The surface covered by the binder in this run lay on a GIY-YIG nuclease family protein from Bacillales, in a patch made up of helices, strands and the loops between them. All structures and outcomes here came from a predictive model, and real binding may differ.

Target sequence: MSAIEILSWPFKQESINQINNNEQYLNYPVIYVLNGNKEAYIGETVYFKSRMKAHLNARHNINQINLIKHEKFNRSATFHLETKLINYFLGDEKYTLQNKSKTASDFTHNYYDKPYYDQQLFKEIWQRLHEQKLVDHELHVIENKDIFKLSPFKELSIRAAGTQRKSARIL

The starting minibinder, 77 residues long: MSLLERFMKAKDGREASHLLDEMMQAIPGITEKDAVAIQFEFDKGNKEKAVKLLKEVFKRLSGKDGEAYVKEVDNLQ

Modelled complex:
């Protein structure tokens, strides 16, 4: 059985050099949480090492890198799960997010096996984050807040769109 | 919708970053430093500056492709 893994390092150059030793996150879809004492940033990428180098020069009030990886991640799933994490971090209220917008993006509507990612995998991600104290509340506490009562999560349709190859043409 | 059209409709740095990762895969010469700088301007609300930075990146590309990309950005504004 494959499990969510969260790997954490201090937010500095030495740590980024160490990230390069594992091919699984090299050119592979991942999610990440950058956190400091009061602020966090949530992102996804297929270029994790390069993205962390760029963040090191641009982000302030961050002192930790947290990589979330899973062998079944794909670009559509990580973009969707990033969106969901942002919303749940806002509901959790442990951190002020450096991410500027809420999340509803039309670019991420279609991907294979959405119930697996939305239900099983997201729950595991959140549980691991909670165990590592990157979030303060368990999932059900957040979902019982008023902001979440009008947000049903049973989405059964699967559509091919968003970052499909046909939609990836440059011009 | 083309990749560039989708980028021009990005609402924040998160969407911009996702689309820039796709551009980096498709267009050699866009660096991670470029991508984060553009993302950061989106996060500050400076979309016009972010687009200017992207055009500067395209102008550095060799050959006719950079000129075509700049023209398409101008057409989409």
């Amino acid at each position: 059985m494959s499990a969510i893994e969260i790997l954490s390092w201090p937010f500095k150059q030495e740590s980024i050099n160490q990230i390069n030793n594992n091919e699984q996150y090299l050119n592979y879809p991942v999610i990440y949480v950058l956190n400091g004492n009061k602020e966090a940033y949530i992102g996804e990428t297929v270029y994790f090492k390069s993205r962390m180098k760029a963040h090191l020069n641009a982000r302030h009030n961050i002192n930790q890198i947290n990589l979330i990886k899973h062998e079944k991640f794909n670009r559509s799933a990580t973009f969707h799960l990033e969106t969901k994490l942002i919303n749940y971090f806002l509901g959790d209220e442990k951190y002020t997010l450096q991410n500027k917008s809420k999340t509803a993006s039309d670019f991420t509507h279609n991907y294979y096996d959405k119930p697996y990612y939305d239900q099983q995998l997201f729950k595991e991600i959140w549980q691991r984050l909670h165990e590592q104290k990157l979030v303060d509340h368990e999932l059900h506490v957040i979902e019982n807040k008023d902001i979440f009562k009008l947000s049903p999560f049973k989405e059964l349709s699967i559509r091919a769109a968003g970052t499909q190859r046909k939609s990836a043409r440059i011009l | 919708m083309s990749l560039l059209e989708r980028f021009m409709k990005a609402k924040d740095g998160r969407e911009a970053s996702h689309l820039l990762d796709e551009m980096m895969q498709a267009i050699p010469g866009i660096t991670e430093k470029d991508a984060v700088a553009i993302q950061f301007e989106f996060d500050k609300g400076n979309k016009e500056k972010a687009v200017k930075l992207l055009k500067e990146v395209f102008k550095r590309l060799s050959g006719k492709d950079g000129e075509a990309y700049v023209k398409e950005v101008d057409n989409l504004q």

Each mutant was made from the best design so far, the template, and compared with it.

## Mutant 1: G13E and D43E

Together, G13E in the binder's second helix and D43E in its third were predicted to be helpful. The starting design had no reliable placement on the target. Now Glu13 hydrogen-bonded to the backbone of target Lys100, Glu43 formed a salt bridge with target Arg59, and both lay against Lys100. Long acidic side chains plausibly suited these basic loop residues, though neither mutation could be credited alone. This mutant became the template.

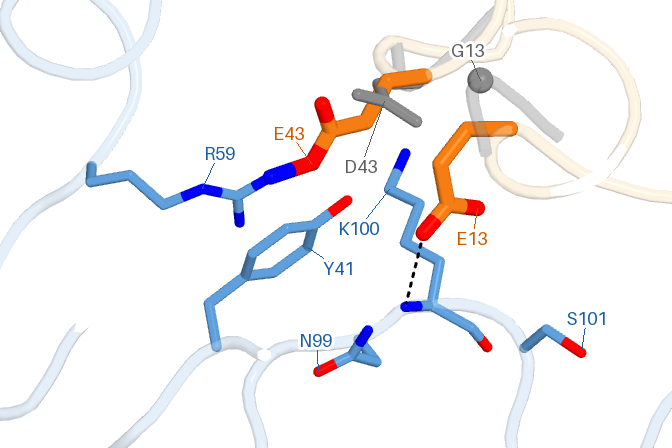
G13E and D43E near target Arg59 and Lys100, with old side chains in gray, new ones in orange and target residues in blue. Each close-up shows one of several predicted models, with close polar atoms joined by dashes; the text follows the consensus of the predictions, so the two can differ.

## Mutant 2: E15D

E15D, in the second helix, was expected to hurt and was not kept. Glu15 had hydrogen-bonded to target Ser105 and rested on Phe107, whereas Asp15 only grazed Phe79 and Ser105. The side chain, one methylene shorter, probably fell short of its partners.

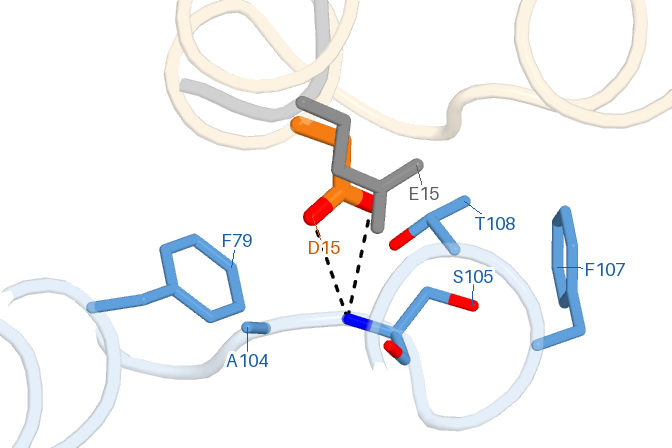
E15D with target Phe79, Ser105 and Phe107.

## Mutant 3: D21E

Lengthening another acid in that helix, D21E, was predicted to improve binding. Asp21 had hydrogen-bonded to the backbone of target Val46 and packed against Val46 and Tyr47. Glu21 did the same, and added a hydrogen bond to Thr45 and a salt bridge with Arg75. The extra reach may have helped, although both acids sat near the like charge of target Glu44. The template now carried Glu21.

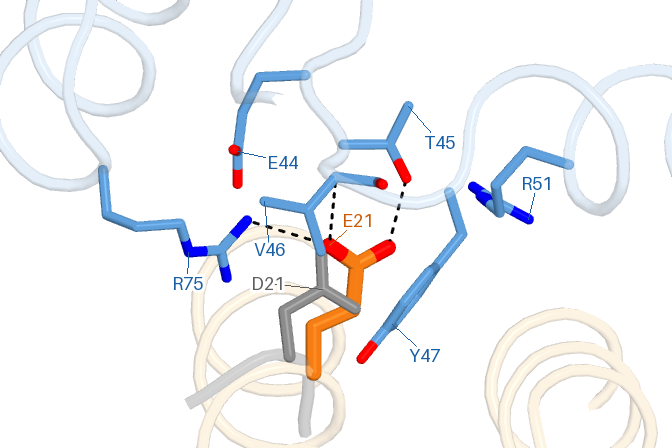
D21E with target Glu44, Thr45, Val46, Tyr47 and Arg75.

## Mutant 4: R6L

R6L, in the first helix, was predicted to be harmless but brought no gain, so the template stood. Arg6 had brushed target Phe107, and Leu6 brushed Ala160. With so little contact, its chemistry apparently mattered little.

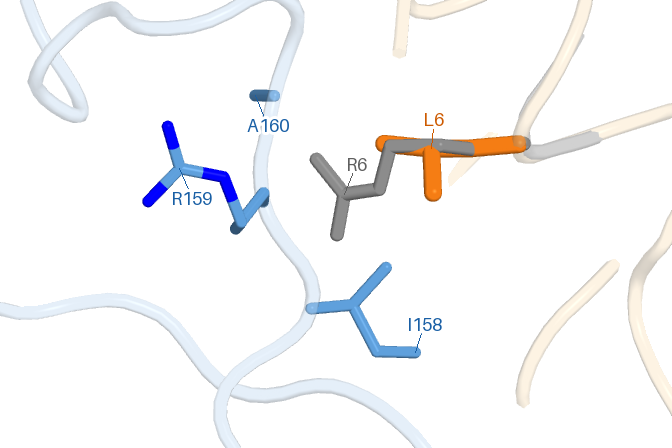
R6L with target Ile158, Arg159 and Ala160.

## Mutant 5: R14D

The charge reversal R14D, in the second helix, was expected to hurt badly. Arg14 had lain across target Phe79, Glu82, Thr83 and Ile86, with a salt bridge to Glu82 and a hydrogen bond to Thr83. With Asp14, the binder had no dependable position. A short acid presumably could neither cover that helical surface nor pair with Glu82, and Arg14 stayed.

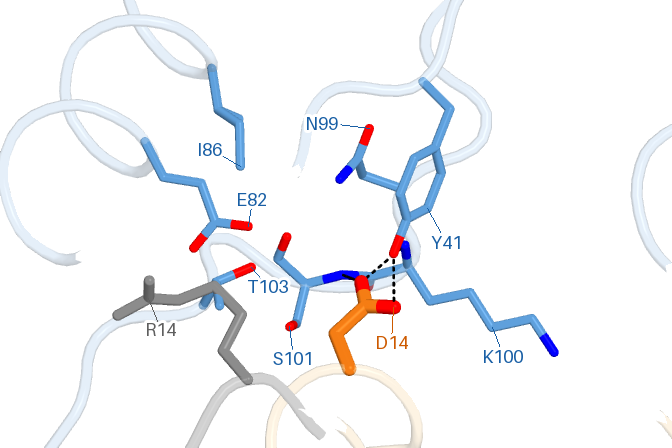
R14D with target Glu82 and Ile86.

## Mutant 6: K11Y

Predicted binding was essentially unchanged by K11Y, in the loop before the second helix. Neither lysine nor tyrosine made lasting contact with the target, so the aromatic ring seemed to have nothing to work with. It was not carried forward.

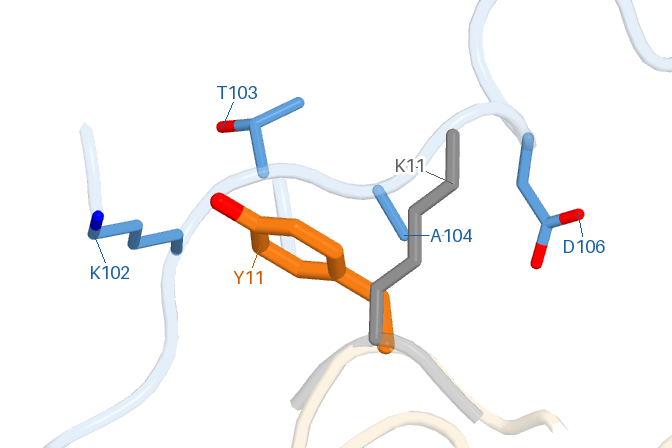
K11Y with target Lys102, Thr103, Ala104 and Asp106.

## Mutant 7: E13M

E13M was predicted to be very harmful and was dropped. Glu13 had rested on target Lys100 and hydrogen-bonded to its backbone, while the methionine mutant could not be placed with confidence. Methionine is comparably long but uncharged and a poor hydrogen-bond acceptor, which suggested that the carboxylate mattered.

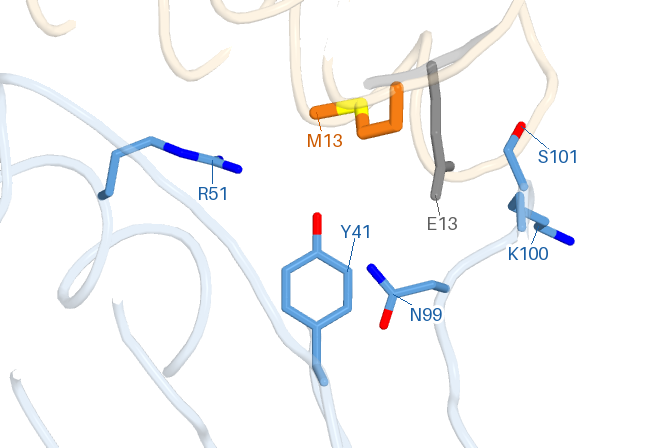
E13M with target Asn99, Lys100 and Ser101.

## Mutant 8: Q39F

In the third helix, Q39F was predicted to improve binding greatly, and it entered the template. Gln39 had packed against target Arg51, yet Phe39 only skimmed Tyr41 and Arg59. The binder shifted, and its Ser17 gained a hydrogen bond and its Glu21 a salt bridge, both to target Arg51. The ring's own contacts did not explain the gain, which may have come from this reseating.

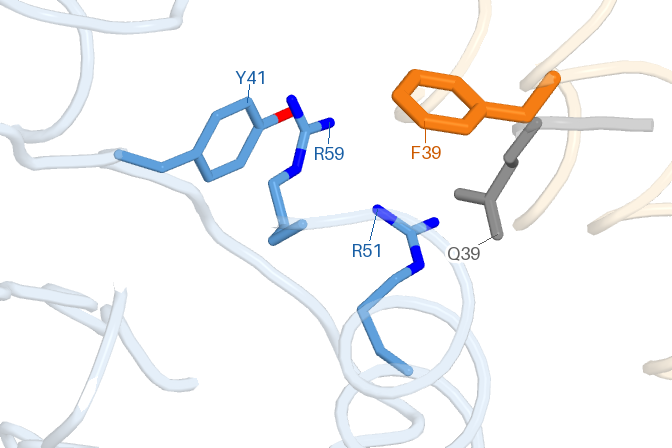
Q39F with target Tyr41, Arg51 and Arg59.

## Mutant 9: R14N

R14N was expected to impair binding severely and was set aside. Arg14 had bonded to target Glu82, Thr83 and the backbone of Phe79, and Asn14 left the binder without a credible pose. Since asparagine is neutral, repulsion alone could not account for both results at this position. Arginine's length and positive charge were the likelier requirements.

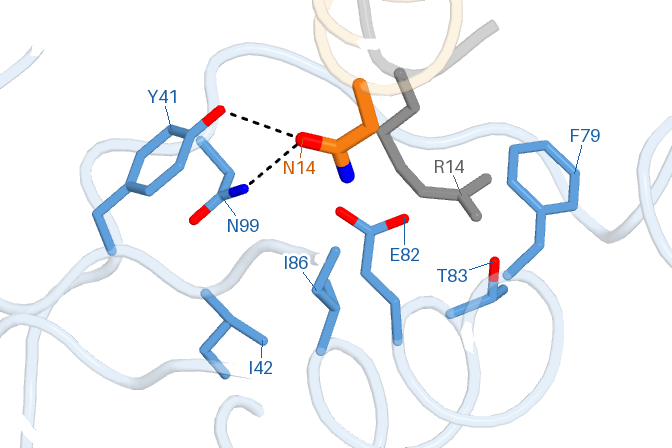
R14N with target Phe79, Glu82, Thr83 and Ile86.

## Mutant 10: E21R

For E21R, the prediction was a large loss of binding. Glu21 had hydrogen-bonded to target Thr45 and Val46 and bridged to Arg51 and Arg75. Arg21 ended up against target Ser101, with the binder docked differently. A positive charge was probably unwelcome between the two target arginines, and the template kept its glutamate.

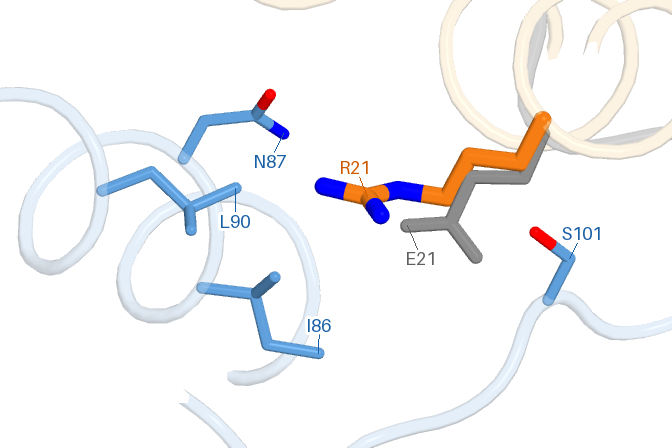
E21R with target Ile86, Asn87, Leu90 and Ser101.

## Mutant 11: E21W and E43V

Combining E21W with E43V was predicted to be strongly harmful, and neither was retained. The binder again took another pose. Trp21 lay on target Leu90 and Ser101 and hydrogen-bonded to Asn87, far from the former partners of Glu21. Val43 hardly reached target Tyr88, whereas Glu43 had paired with Arg59. Losing two acids from a basic surface was a likely cause, but their shares could not be separated.

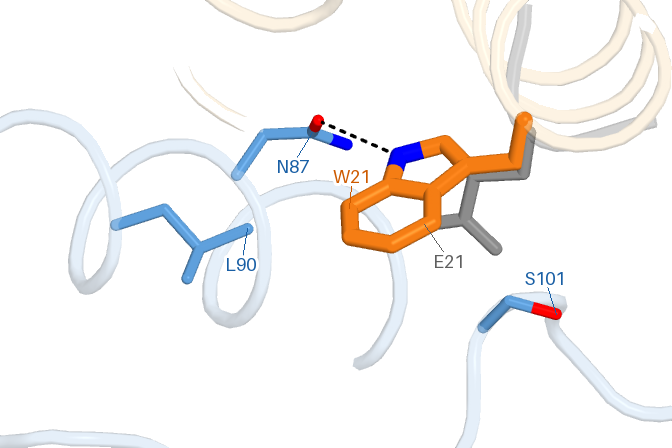
E21W with target Asn87, Leu90 and Ser101.

## Mutant 12: E21D and E32D

Shortening two acids, with E21D and the third-helix mutation E32D, was expected to hurt considerably. Asp21 retained the hydrogen bonds to target Thr45 and Val46 and the bridge to Arg75, but lacked the bridge to Arg51. Asp32 hydrogen-bonded to target Ser50 just as Glu32 had. These modest changes hardly explained so large a drop, and the pair was discarded.

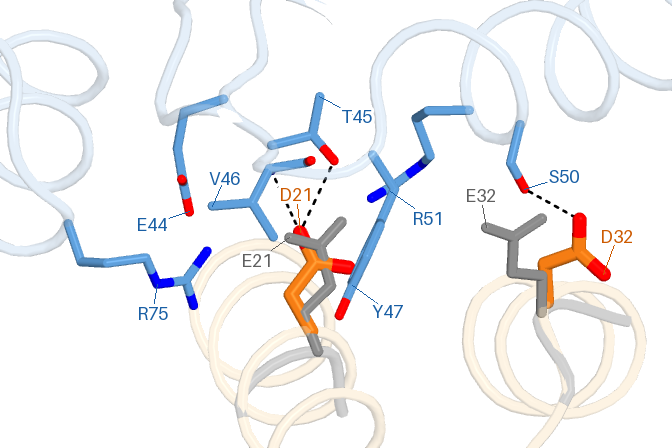
E21D and E32D with target Thr45, Val46, Ser50, Arg51 and Arg75.

## Mutant 13: E22D

E22D, in the second helix, was expected to help and gave the next template. Both Glu22 and Asp22 formed a salt bridge with target Arg75, while binder Glu21 gave up its own bridge to that residue. The shorter, less flexible acid may have held Arg75 more economically, but the contacts offered no clear reason.

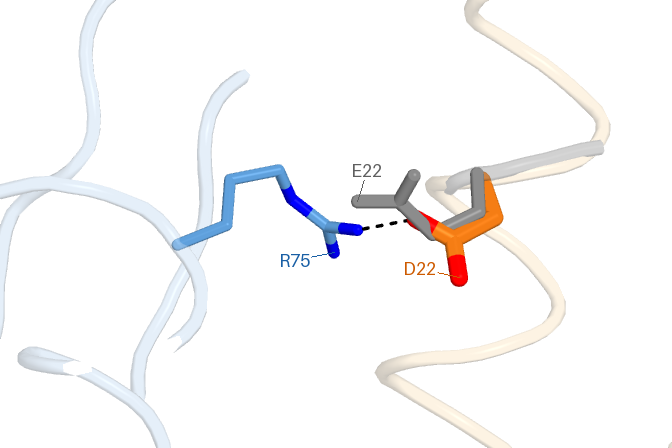
E22D with target Arg75.

## Mutant 14: E32R

E32R was predicted to impair binding sharply, so the template was unchanged. Glu32 had by now settled against target Lys49 and Lys53, with a salt bridge to the latter. With Arg32, no convincing pose emerged, plausibly because a positive side chain would have faced two lysines.

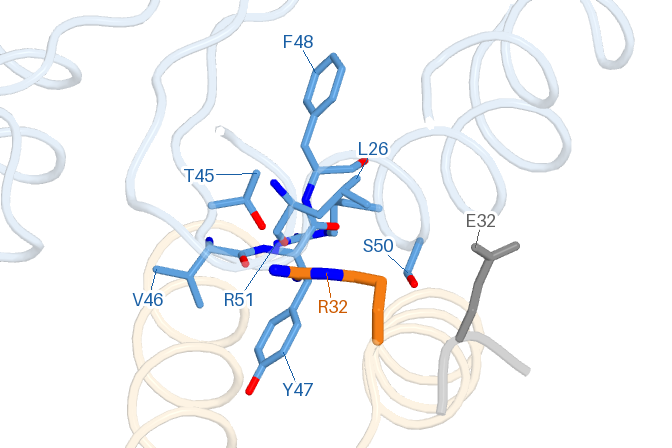
E32R with target Val46, Tyr47, Ser50 and Arg51.

## Mutant 15: E21D

On its own, E21D was predicted to be very harmful and was rejected. Asp21 reproduced nearly all the contacts of Glu21 and even added a bridge to target Arg75, so the local picture did not explain the result. Elsewhere, binder Glu32 lost target Lys53 and binder Gln25 lost Val46. Glutamate's length may therefore have set the spacing for other contacts, in keeping with the earlier gain from D21E.

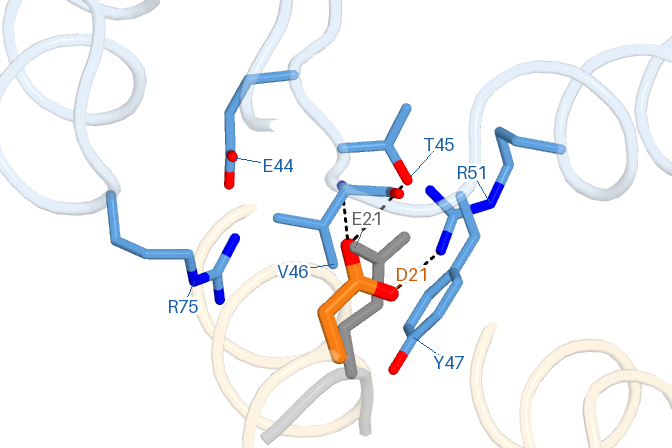
E21D with target Thr45, Val46, Tyr47, Arg51 and Arg75.

## Mutant 16: E13D and E32N

E13D and E32N together were expected to hurt greatly, and both were left behind. Glu13 had engaged target Asn99 and Lys100, and Glu32 the target's Lys49 and Lys53, but the mutant had no trustworthy placement. Lost reach at position 13, lost charge at position 32, or both could have been responsible.

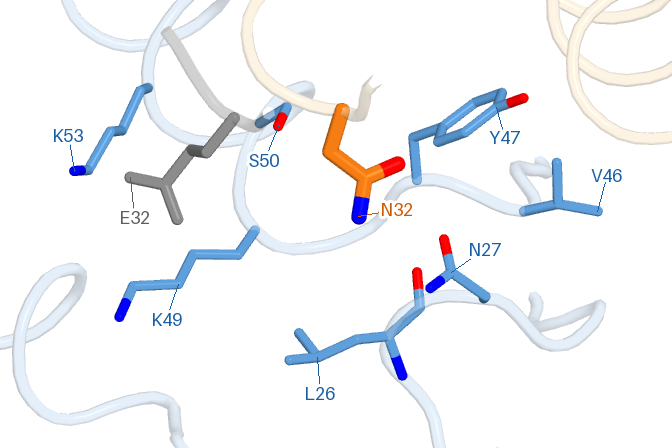
E32N with target Lys49, Ser50 and Lys53.

## Mutant 17: F39M

A steep fall in predicted binding followed F39M, and Phe39 remained. In this template the ring packed against target Tyr47, Ser50 and Arg51, whereas Met39 made only glancing contact with Arg51 and Ala54. Binder Glu21 also lost its bridge to Arg51. Since glutamine had also fared worse, a broad, rigid ring seemed to suit this spot better than a flexible chain.

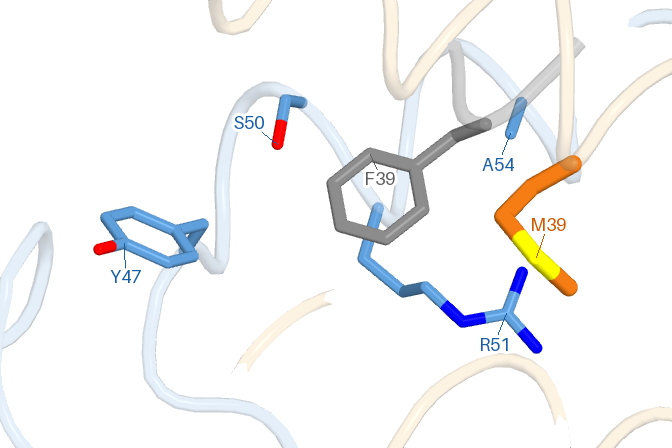
F39M with target Tyr47, Ser50, Arg51 and Ala54.

## Mutant 18: E32G

E32G was predicted to be highly harmful and was not adopted. In place of the contacts with target Lys49 and Lys53, Gly32 scarcely met Ser50. The binder slid, and its Gln25 came off target Val46 and Tyr47. This suggested that the acid was a useful anchor, although glycine may also have loosened the helix.

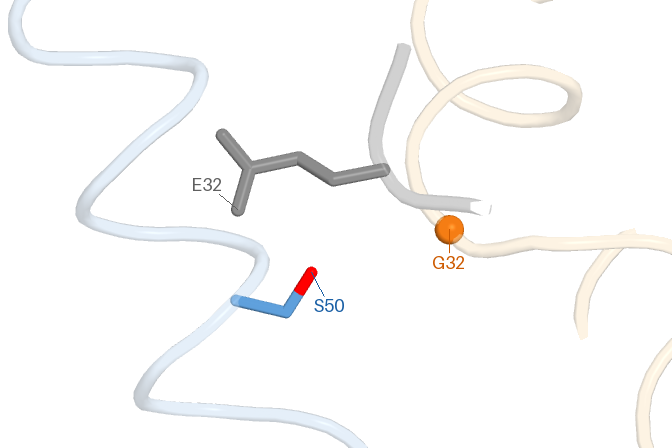
E32G with target Ser50.

## What the target favored

The best design was mutant 13, carrying G13E, D21E, E22D, Q39F and D43E. It had a confidently modelled interface and was predicted to bind far better than the start.

Final sequence: MSLLERFMKAKDEREASHLLEDMMQAIPGITEKDAVAIFFEFEKGNKEKAVKLLKEVFKRLSGKDGEAYVKEVDNLQ

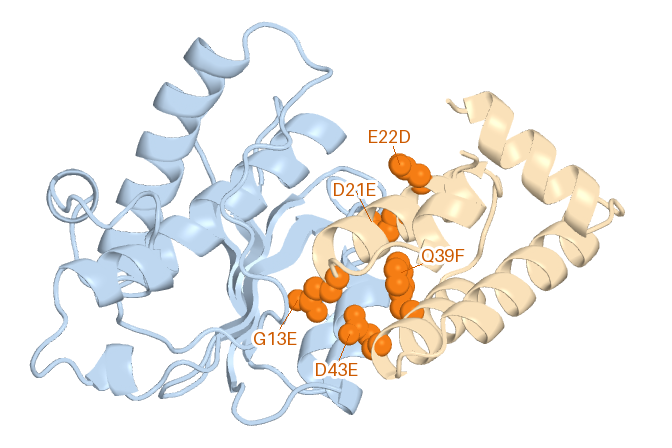
The final complex, with the target in pale blue, the binder in pale orange and side chains that differ from the start as orange spheres.

The predictions favored a largely acidic face on the binder's second and third helices. Glutamate suited position 13, beside target Lys100; position 21, against Thr45, Val46 and Arg51; and position 32, at Lys53. Binder Glu43 paired with target Arg51 and Arg59, though it was never tested alone. Length depended on the site, with glutamate preferred at binder positions 15 and 21 but aspartate at 22, opposite target Arg75.

Two other side chains stood out: binder Arg14, spanning the target helix around Glu82, and binder Phe39, against target Tyr47 and Arg51. Binder positions 6 and 11 tolerated the changes tried. The predictions argued against positive charge at 21 or 32, removing the acid at 13 or 32, short side chains at 14, and a flexible chain in place of the ring at 39.